Side chains at a nanobody interface

The target was a polymerase nucleotidyl transferase domain-containing protein from Cytophagales, or possibly one domain of it: MKATTIDREFILETLRAIRDRLRTEFGIERIGLYGSFARNEQTEKSDIDLVYELAVGRHLVWQEKDRLYRILRRRLHRKIDLVNQEIMNPFVSYYMRKDVIYV

The starting nanobody, numbered sequentially along its chain, was: QVQLVESGGGLVQAEGSLRLSCLVSGDIPDPYLMGWYRQAPGKQREFVARILDADFTDYADSVRGRFTISKDNSKKTLYLQMGSLQPEDTAVYYCRLRSLRDYWGQGTQVTVSS

Folding the sequences together gives this model.
């Protein structure tokens, strides 16, 4: 059983440490944390909600999305809900913008 | 509990090099990240570099290209290779391990003379 004790600051510092690689390997211009972790309202069952923005004309194929997820999952030790801002549900996007923290 | 012990500080001439080490002992939490911070006299402690693993590092703009952070998991040791040192790099350098809590070493003095 994994006793996971991570918080908003750990997630943000993790994202800062991988940010350059996300840009060069995946074309990710920006990545942000939103949802319960961004509000410091997470529970032991909370998923990590991440939103990313790609460089103009860039998109991720399945293998790249899988690799991106694995990089994050391995370092954060928790289920991640990873979504491209461009195709995000408009209602989710509205609420996400209220609490998102970009690195 | 986690204990961090820095070493490798000292006096060095401008444009010189120095390698700092940080030995990690105790029950290391998982996940974690590590880094180096520094504090010059009369200034706030500032970020220098951080590392998740060999593939993922980040640097303050003031040291990018001159400093290299690395770690050797088999030796439980974090390193900071400092090159092209300038008097402005003079500070106490601190090793940090972050999980839910922060763990800090005692610091090691680096003095760069002109």
């Amino acid at each position: 059983m994994k006793a996971t004790t991570i918080d908003r600051e750990f997630i943000l510092e993790t994202l800062r440490a991988i940010r350059d690689r996300l840009r060069t390997e995946f074309g990710i211009e920006r990545i942000g944390l939103y949802g319960s972790f961004a509000r410091n309202e997470q529970t032991e069952k909370s998923d990590i909600d991440l939103v990313y923005e790609l460089a103009v004309g860039r998109h991720l194929v399945w293998q790249e999305k899988d690799r991106l997820y694995r990089i994050l999952r391995r370092r954060l030790h928790r289920k991640i809900d990873l979504v491209n801002q461009e195709i995000m549900n408009p209602f989710v996007s509205y609420y996400m913008r209220k609490d998102v923290i970009y690195v | 509990q986690v204990q961090l012990v820095e070493s490798g500080g000292g006096l060095v001439q401008a444009e010189g090099s120095l390698r700092l080490s940080c030995l990690v002992s105790g029950d290391i939490p998982d996940p974690y990240l590590m880094g180096w911070y520094r504090q010059a006299p009369g200034k706030q402690r500032e970020f220098v570099a951080r590392i998740l693993d060999a593939d993922f590092t980040d640097y303050a703009d003031s040291v990018r290209g001159r400093f290299t952070i690395s770690k050797d998991n088999s030796k439980k040791t974090l390193y900071l290779q400092m090159g092209s040192l300038q008097p402005e790099d003079t500070a106490v350098y601190y090793c940090r391990l972050r999980s839910l809590r922060d763990y800090w070493g005692q610091g090691t003095q680096v003095t760069v003379s002109s």

All the structures were modelled, and every verdict on binding was a prediction drawn from them rather than a measurement.

We begin with L100Y in the nanobody's CDR3, where leucine lay against target loop residues T5, I6 and D7. In silico, this substitution sharply lowered affinity for the target. No reliable bound structure emerged, so we can only infer that the larger, stiffer tyrosine fitted poorly against the loop. The starting design remained the parent, the best design so far and the basis for the next variant.

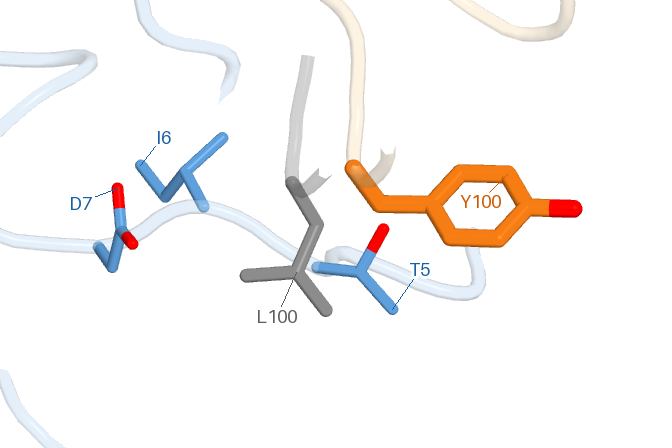
L100Y is overlaid on the parent's pose beside target T5, I6 and D7, with the old side chain gray, the new one orange and target residues blue. Throughout, dashed lines are the polar contacts of just the one model drawn; the text counts only contacts that most of the models share.

Next door, S99T changed a serine that only grazed target T5 and F10. The variant's predicted grip loosened greatly, and its position on the target was uncertain. Threonine adds a methyl group close to the backbone, which may have disturbed the shape of CDR3.

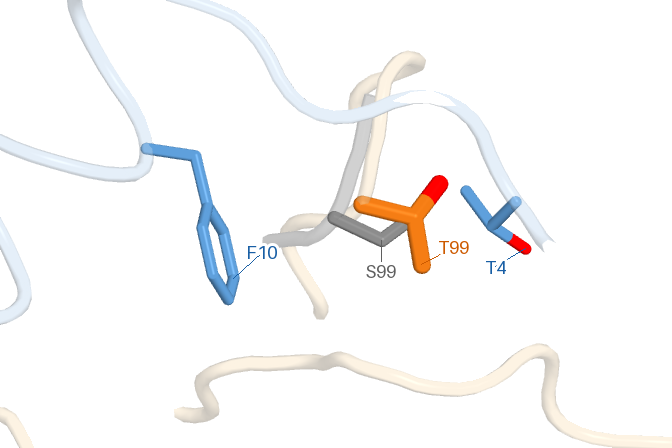
S99T is shown with target T4 and F10.

F56I took us to CDR2, where phenylalanine rested on target helix residues I18, R21, I71 and R75. The variant's computed affinity decreased, and it could not be placed with confidence. Isoleucine is also hydrophobic, so the ring's breadth and reach probably mattered as well as its greasiness.

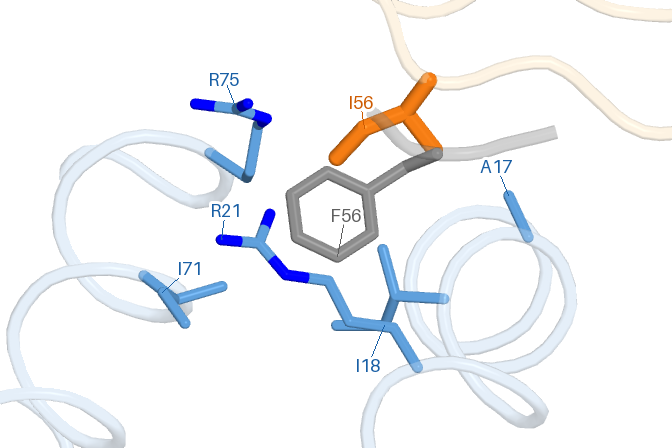
F56I is shown among target I18, R21, I71 and R75.

In CDR1, Y32F removed the hydroxyl from a tyrosine that just brushed target F10. This form was predicted to perform far worse than the parent. It gave no dependable complex, and the tyrosine's faint contact did not explain so large a loss.

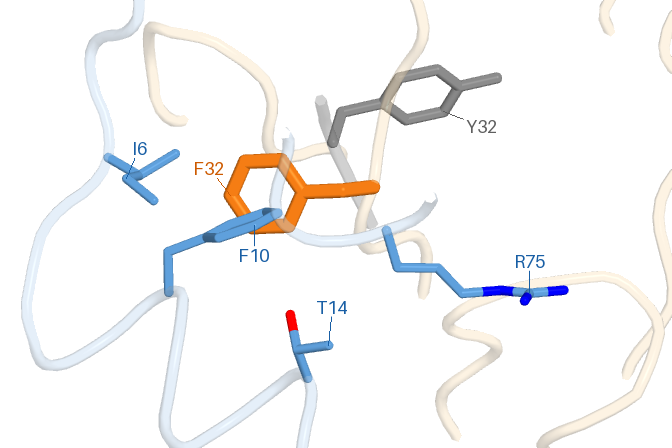
Y32F is overlaid on the parent's pose near target I6, F10, T14 and R75.

F56R put a positive charge in place of the ring that met target I18, R21, I71 and R75. In the calculations, it lowered affinity and left the binding arrangement unresolved. An arginine would plausibly cover the target's isoleucines poorly while being repelled by its arginines.

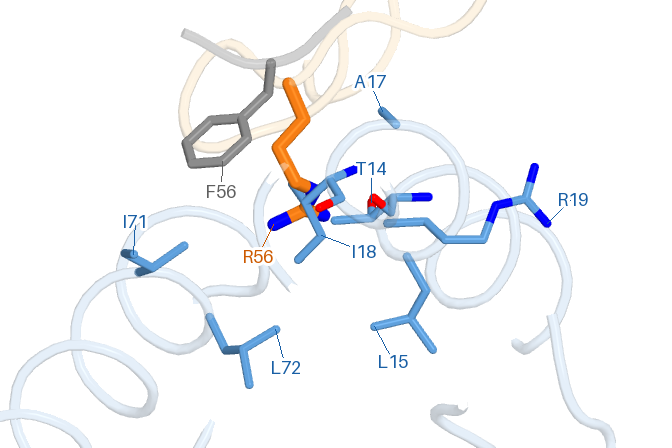
F56R is overlaid on the parent's pose near target residues including A17, I18 and I71.

With the starting design still the parent, D30T replaced a CDR1 aspartate that lightly touched target H77. The modelled grip tightened, and this variant became the parent. The threonine made only glancing contact, now with target T5, so the contacts offered little explanation. Shedding a charge at the rim of the interface, or adjusting the loop's shape, may have helped.

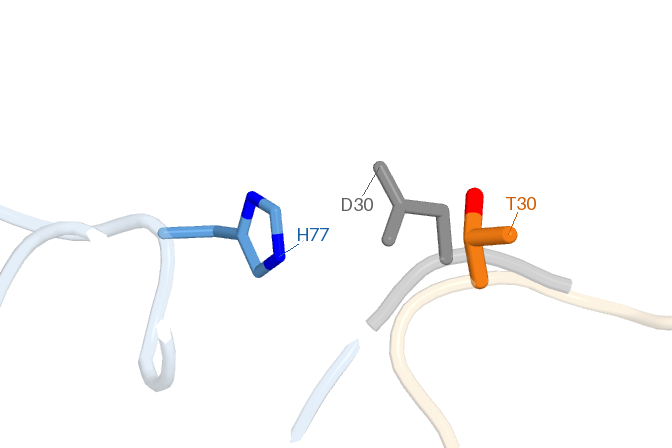
D30T is shown beside target H77.

D53Y exchanged the CDR2 aspartate that formed a salt bridge with target R75. Predicted affinity fell steeply, and no convincing complex was found. Tyrosine cannot supply the negative charge, so losing that pairing was a likely cause, perhaps compounded by the added bulk.

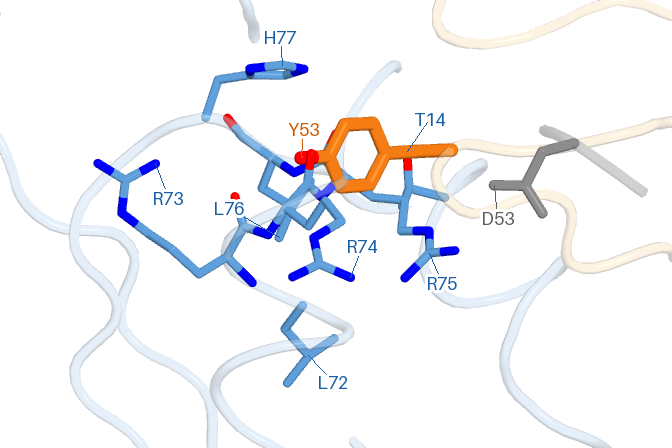
D53Y is overlaid on the parent's pose near target T14 and the stretch from L72 to H77.

F56L and L100N came together. The phenylalanine had covered target I18, R21, I71 and R75, and the leucine had lain along target T5, I6 and D7. The double variant performed worse than the parent in the model. L56 kept most of the ring's partners but no longer reached I71, while N100 traded the leucine's packing for a hydrogen bond to target T4. Nanobody L52 also lost contact with target A17. Reduced nonpolar packing probably outweighed the new bond, though neither substitution could be blamed alone.

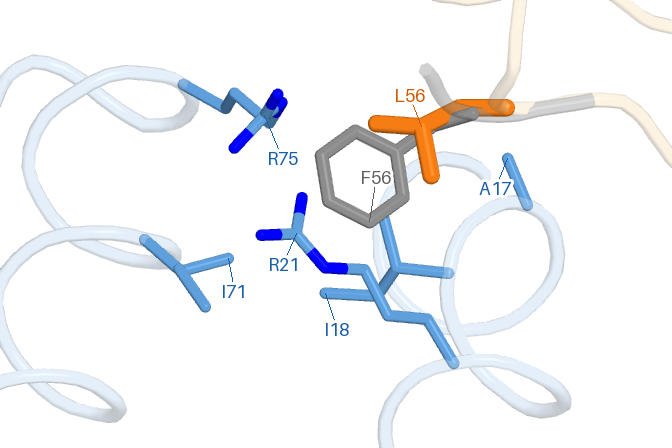
F56L is shown with target A17, I18, R21, I71 and R75.

S99L with L100A altered neighbours in CDR3: the serine skimming target D7 and F10, and the leucine against target T5, I6 and D7. In silico, the pair lowered affinity substantially, with no trustworthy bound structure. Alanine may have been too short to cover the target loop, leucine may have crowded position 99, or both.

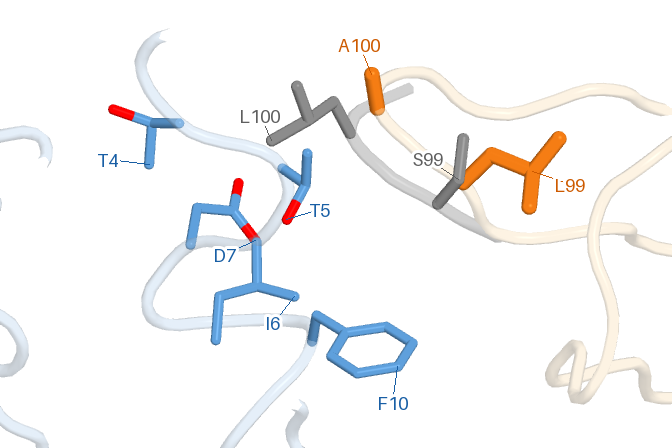
S99L and L100A are overlaid on the parent's pose beside target T4 through D7 and F10.

The next variant combined T30D, restoring aspartate where threonine grazed target T5, with A54P, at a CDR2 alanine that had no consistent target contact. Its predicted grip loosened markedly, and its placement was unclear. The reversal undid an earlier gain, and proline may have strained the backbone beside nanobody D53, but the proline was never tested alone.

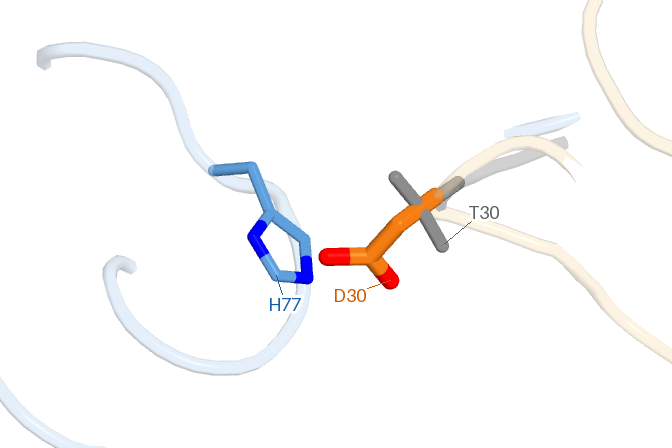
T30D is shown beside target H77.

L33F and R98K were then made on the parent, which still carried only D30T. The CDR1 leucine had sat against target F10 and E13, and the CDR3 arginine had formed a salt bridge with target D7. Computed affinity increased, and both substitutions were carried forward.

F33 kept the leucine's partners, while K98 preserved the salt bridge and added packing against target E9 and F10. Nearby, nanobody R96 gained a salt bridge to target E9, and L100 gained a backbone-to-backbone hydrogen bond with target T5. Nanobody D58 was no longer close to the like-charged target D20. On the other hand, nanobody D102 came near the like-charged E9, and R50 lost its packing on target A17. The larger ring and slimmer basic side chain may have seated the loops more snugly, but the credit belonged to the pair.

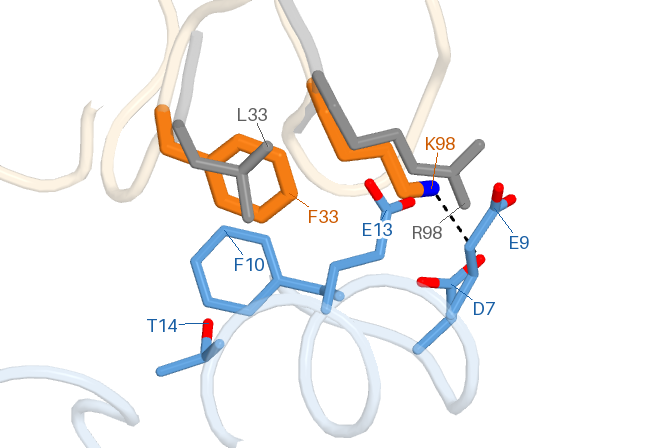
L33F and R98K are shown with target D7, E9, F10, E13 and T14.

On this new parent, S99T replaced a serine in light contact with target T5, D7 and F10. The threonine form was predicted to do worse than the parent. It brushed the same residues, so the contacts did not account for the difference.

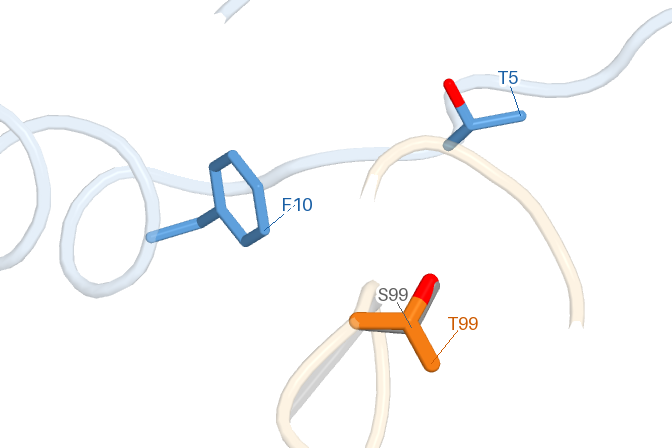
S99T is shown with target T5 and F10.

D58N and L100G changed a CDR2 aspartate resting on target A17 and the leucine that lay along target T5, I6 and D7, its backbone hydrogen-bonded to T5. In the calculations, the pair cut affinity severely and yielded no reliable complex. Glycine removes the side chain and frees the backbone, which could have undermined both kinds of contact, although D58N may also have contributed.

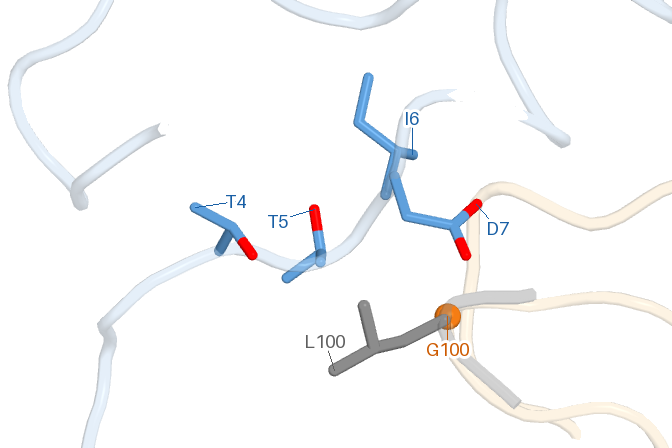
L100G is overlaid on the parent's pose beside target T4, T5, I6 and D7.

D55E lengthened a CDR2 aspartate that had a backbone hydrogen bond with target R21 and a salt bridge with target R75. The modelled grip tightened, and this variant became the parent. E55 packed against R21 and formed salt bridges with both arginines, while nanobody L52 gained contact with target I18. The extra methylene probably let the same negative charge reach both partners.

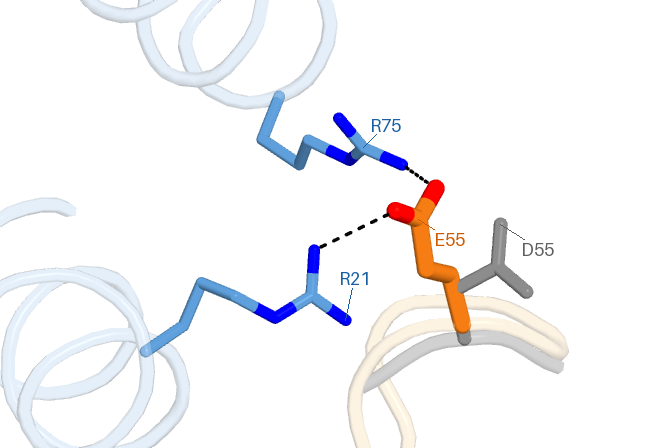
D55E is shown with target R21 and R75.

With E55 in place, S99T was tried where serine still skimmed target T5, D7 and F10. Predicted affinity decreased. Threonine added only a faint contact with target T4. Its poorer showing in three different parents suggested a local preference, perhaps for a small, unbranched residue in this part of the loop.

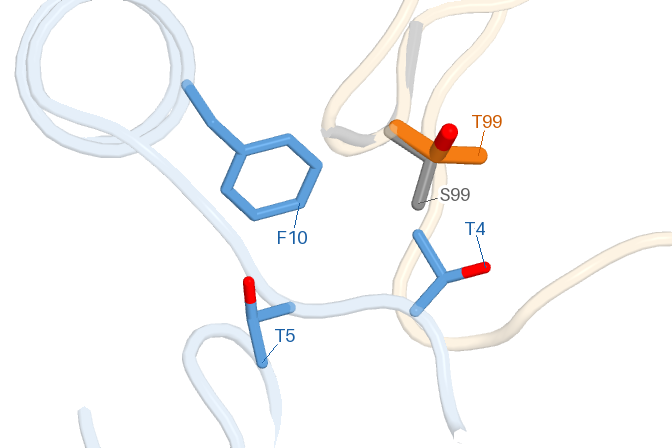
S99T is shown with target T4, T5 and F10.

R50K swapped a CDR2 arginine that both packed against target E13 and formed a salt bridge with it. The lysine form performed worse than the parent in the model and was not kept. It retained the salt bridge and made a hydrogen bond to the backbone of E13, but lost the packing. Arginine's broad, flat end seemed to offer something that charge alone did not.

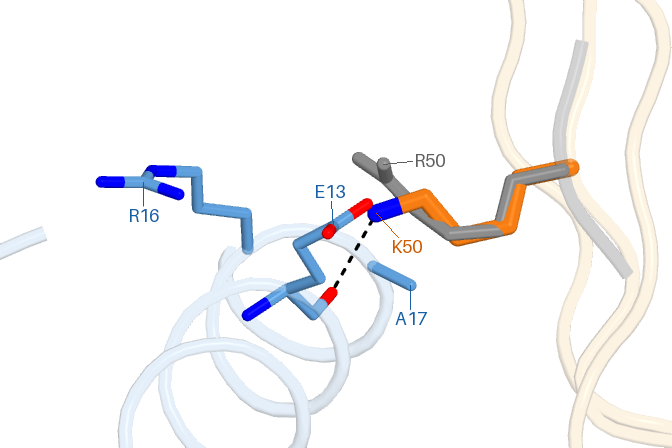
R50K is shown with target E13, R16 and A17.

The best design overall carried D30T, L33F, D55E and R98K. It had a confidently modelled interface and was predicted to bind far better than the starting nanobody. Its sequence was: QVQLVESGGGLVQAEGSLRLSCLVSGDIPTPYFMGWYRQAPGKQREFVARILDAEFTDYADSVRGRFTISKDNSKKTLYLQMGSLQPEDTAVYYCRLKSLRDYWGQGTQVTVSS

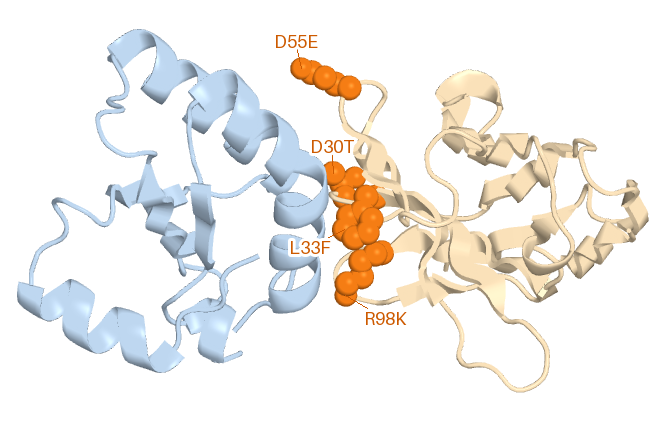
The whole final complex is shown with the target pale blue, the nanobody pale orange and the side chains that differ from the start as orange spheres.

So what did this target want from a binder? Along its helices, the predictions favored an aromatic ring with acidic neighbours. Nanobody F56 covered target I18, R21, I71 and R75, with L52 packing nearby, D53 pairing with R75, and the longer E55 reaching both arginines. The target's acidic residues called for positive partners: nanobody R50 and R96 at E13, and K98 at D7. Lysine was favored at 98 in company with F33, whereas arginine was preferred at 50. Around target F10 and the loop before it, the predictions favored nonpolar packing from nanobody P31, F33 and L100, with threonine rather than aspartate at position 30.

The predictions argued against isoleucine or arginine at nanobody position 56, and against tyrosine at 53 or 100. Every variant that shrank L100 or made it polar also fared worse, though the asparagine, alanine and glycine each came with a second substitution. Finally, they favored leaving Y32 and S99 alone: both scarcely touched the target, yet even conservative substitutions there lowered predicted affinity.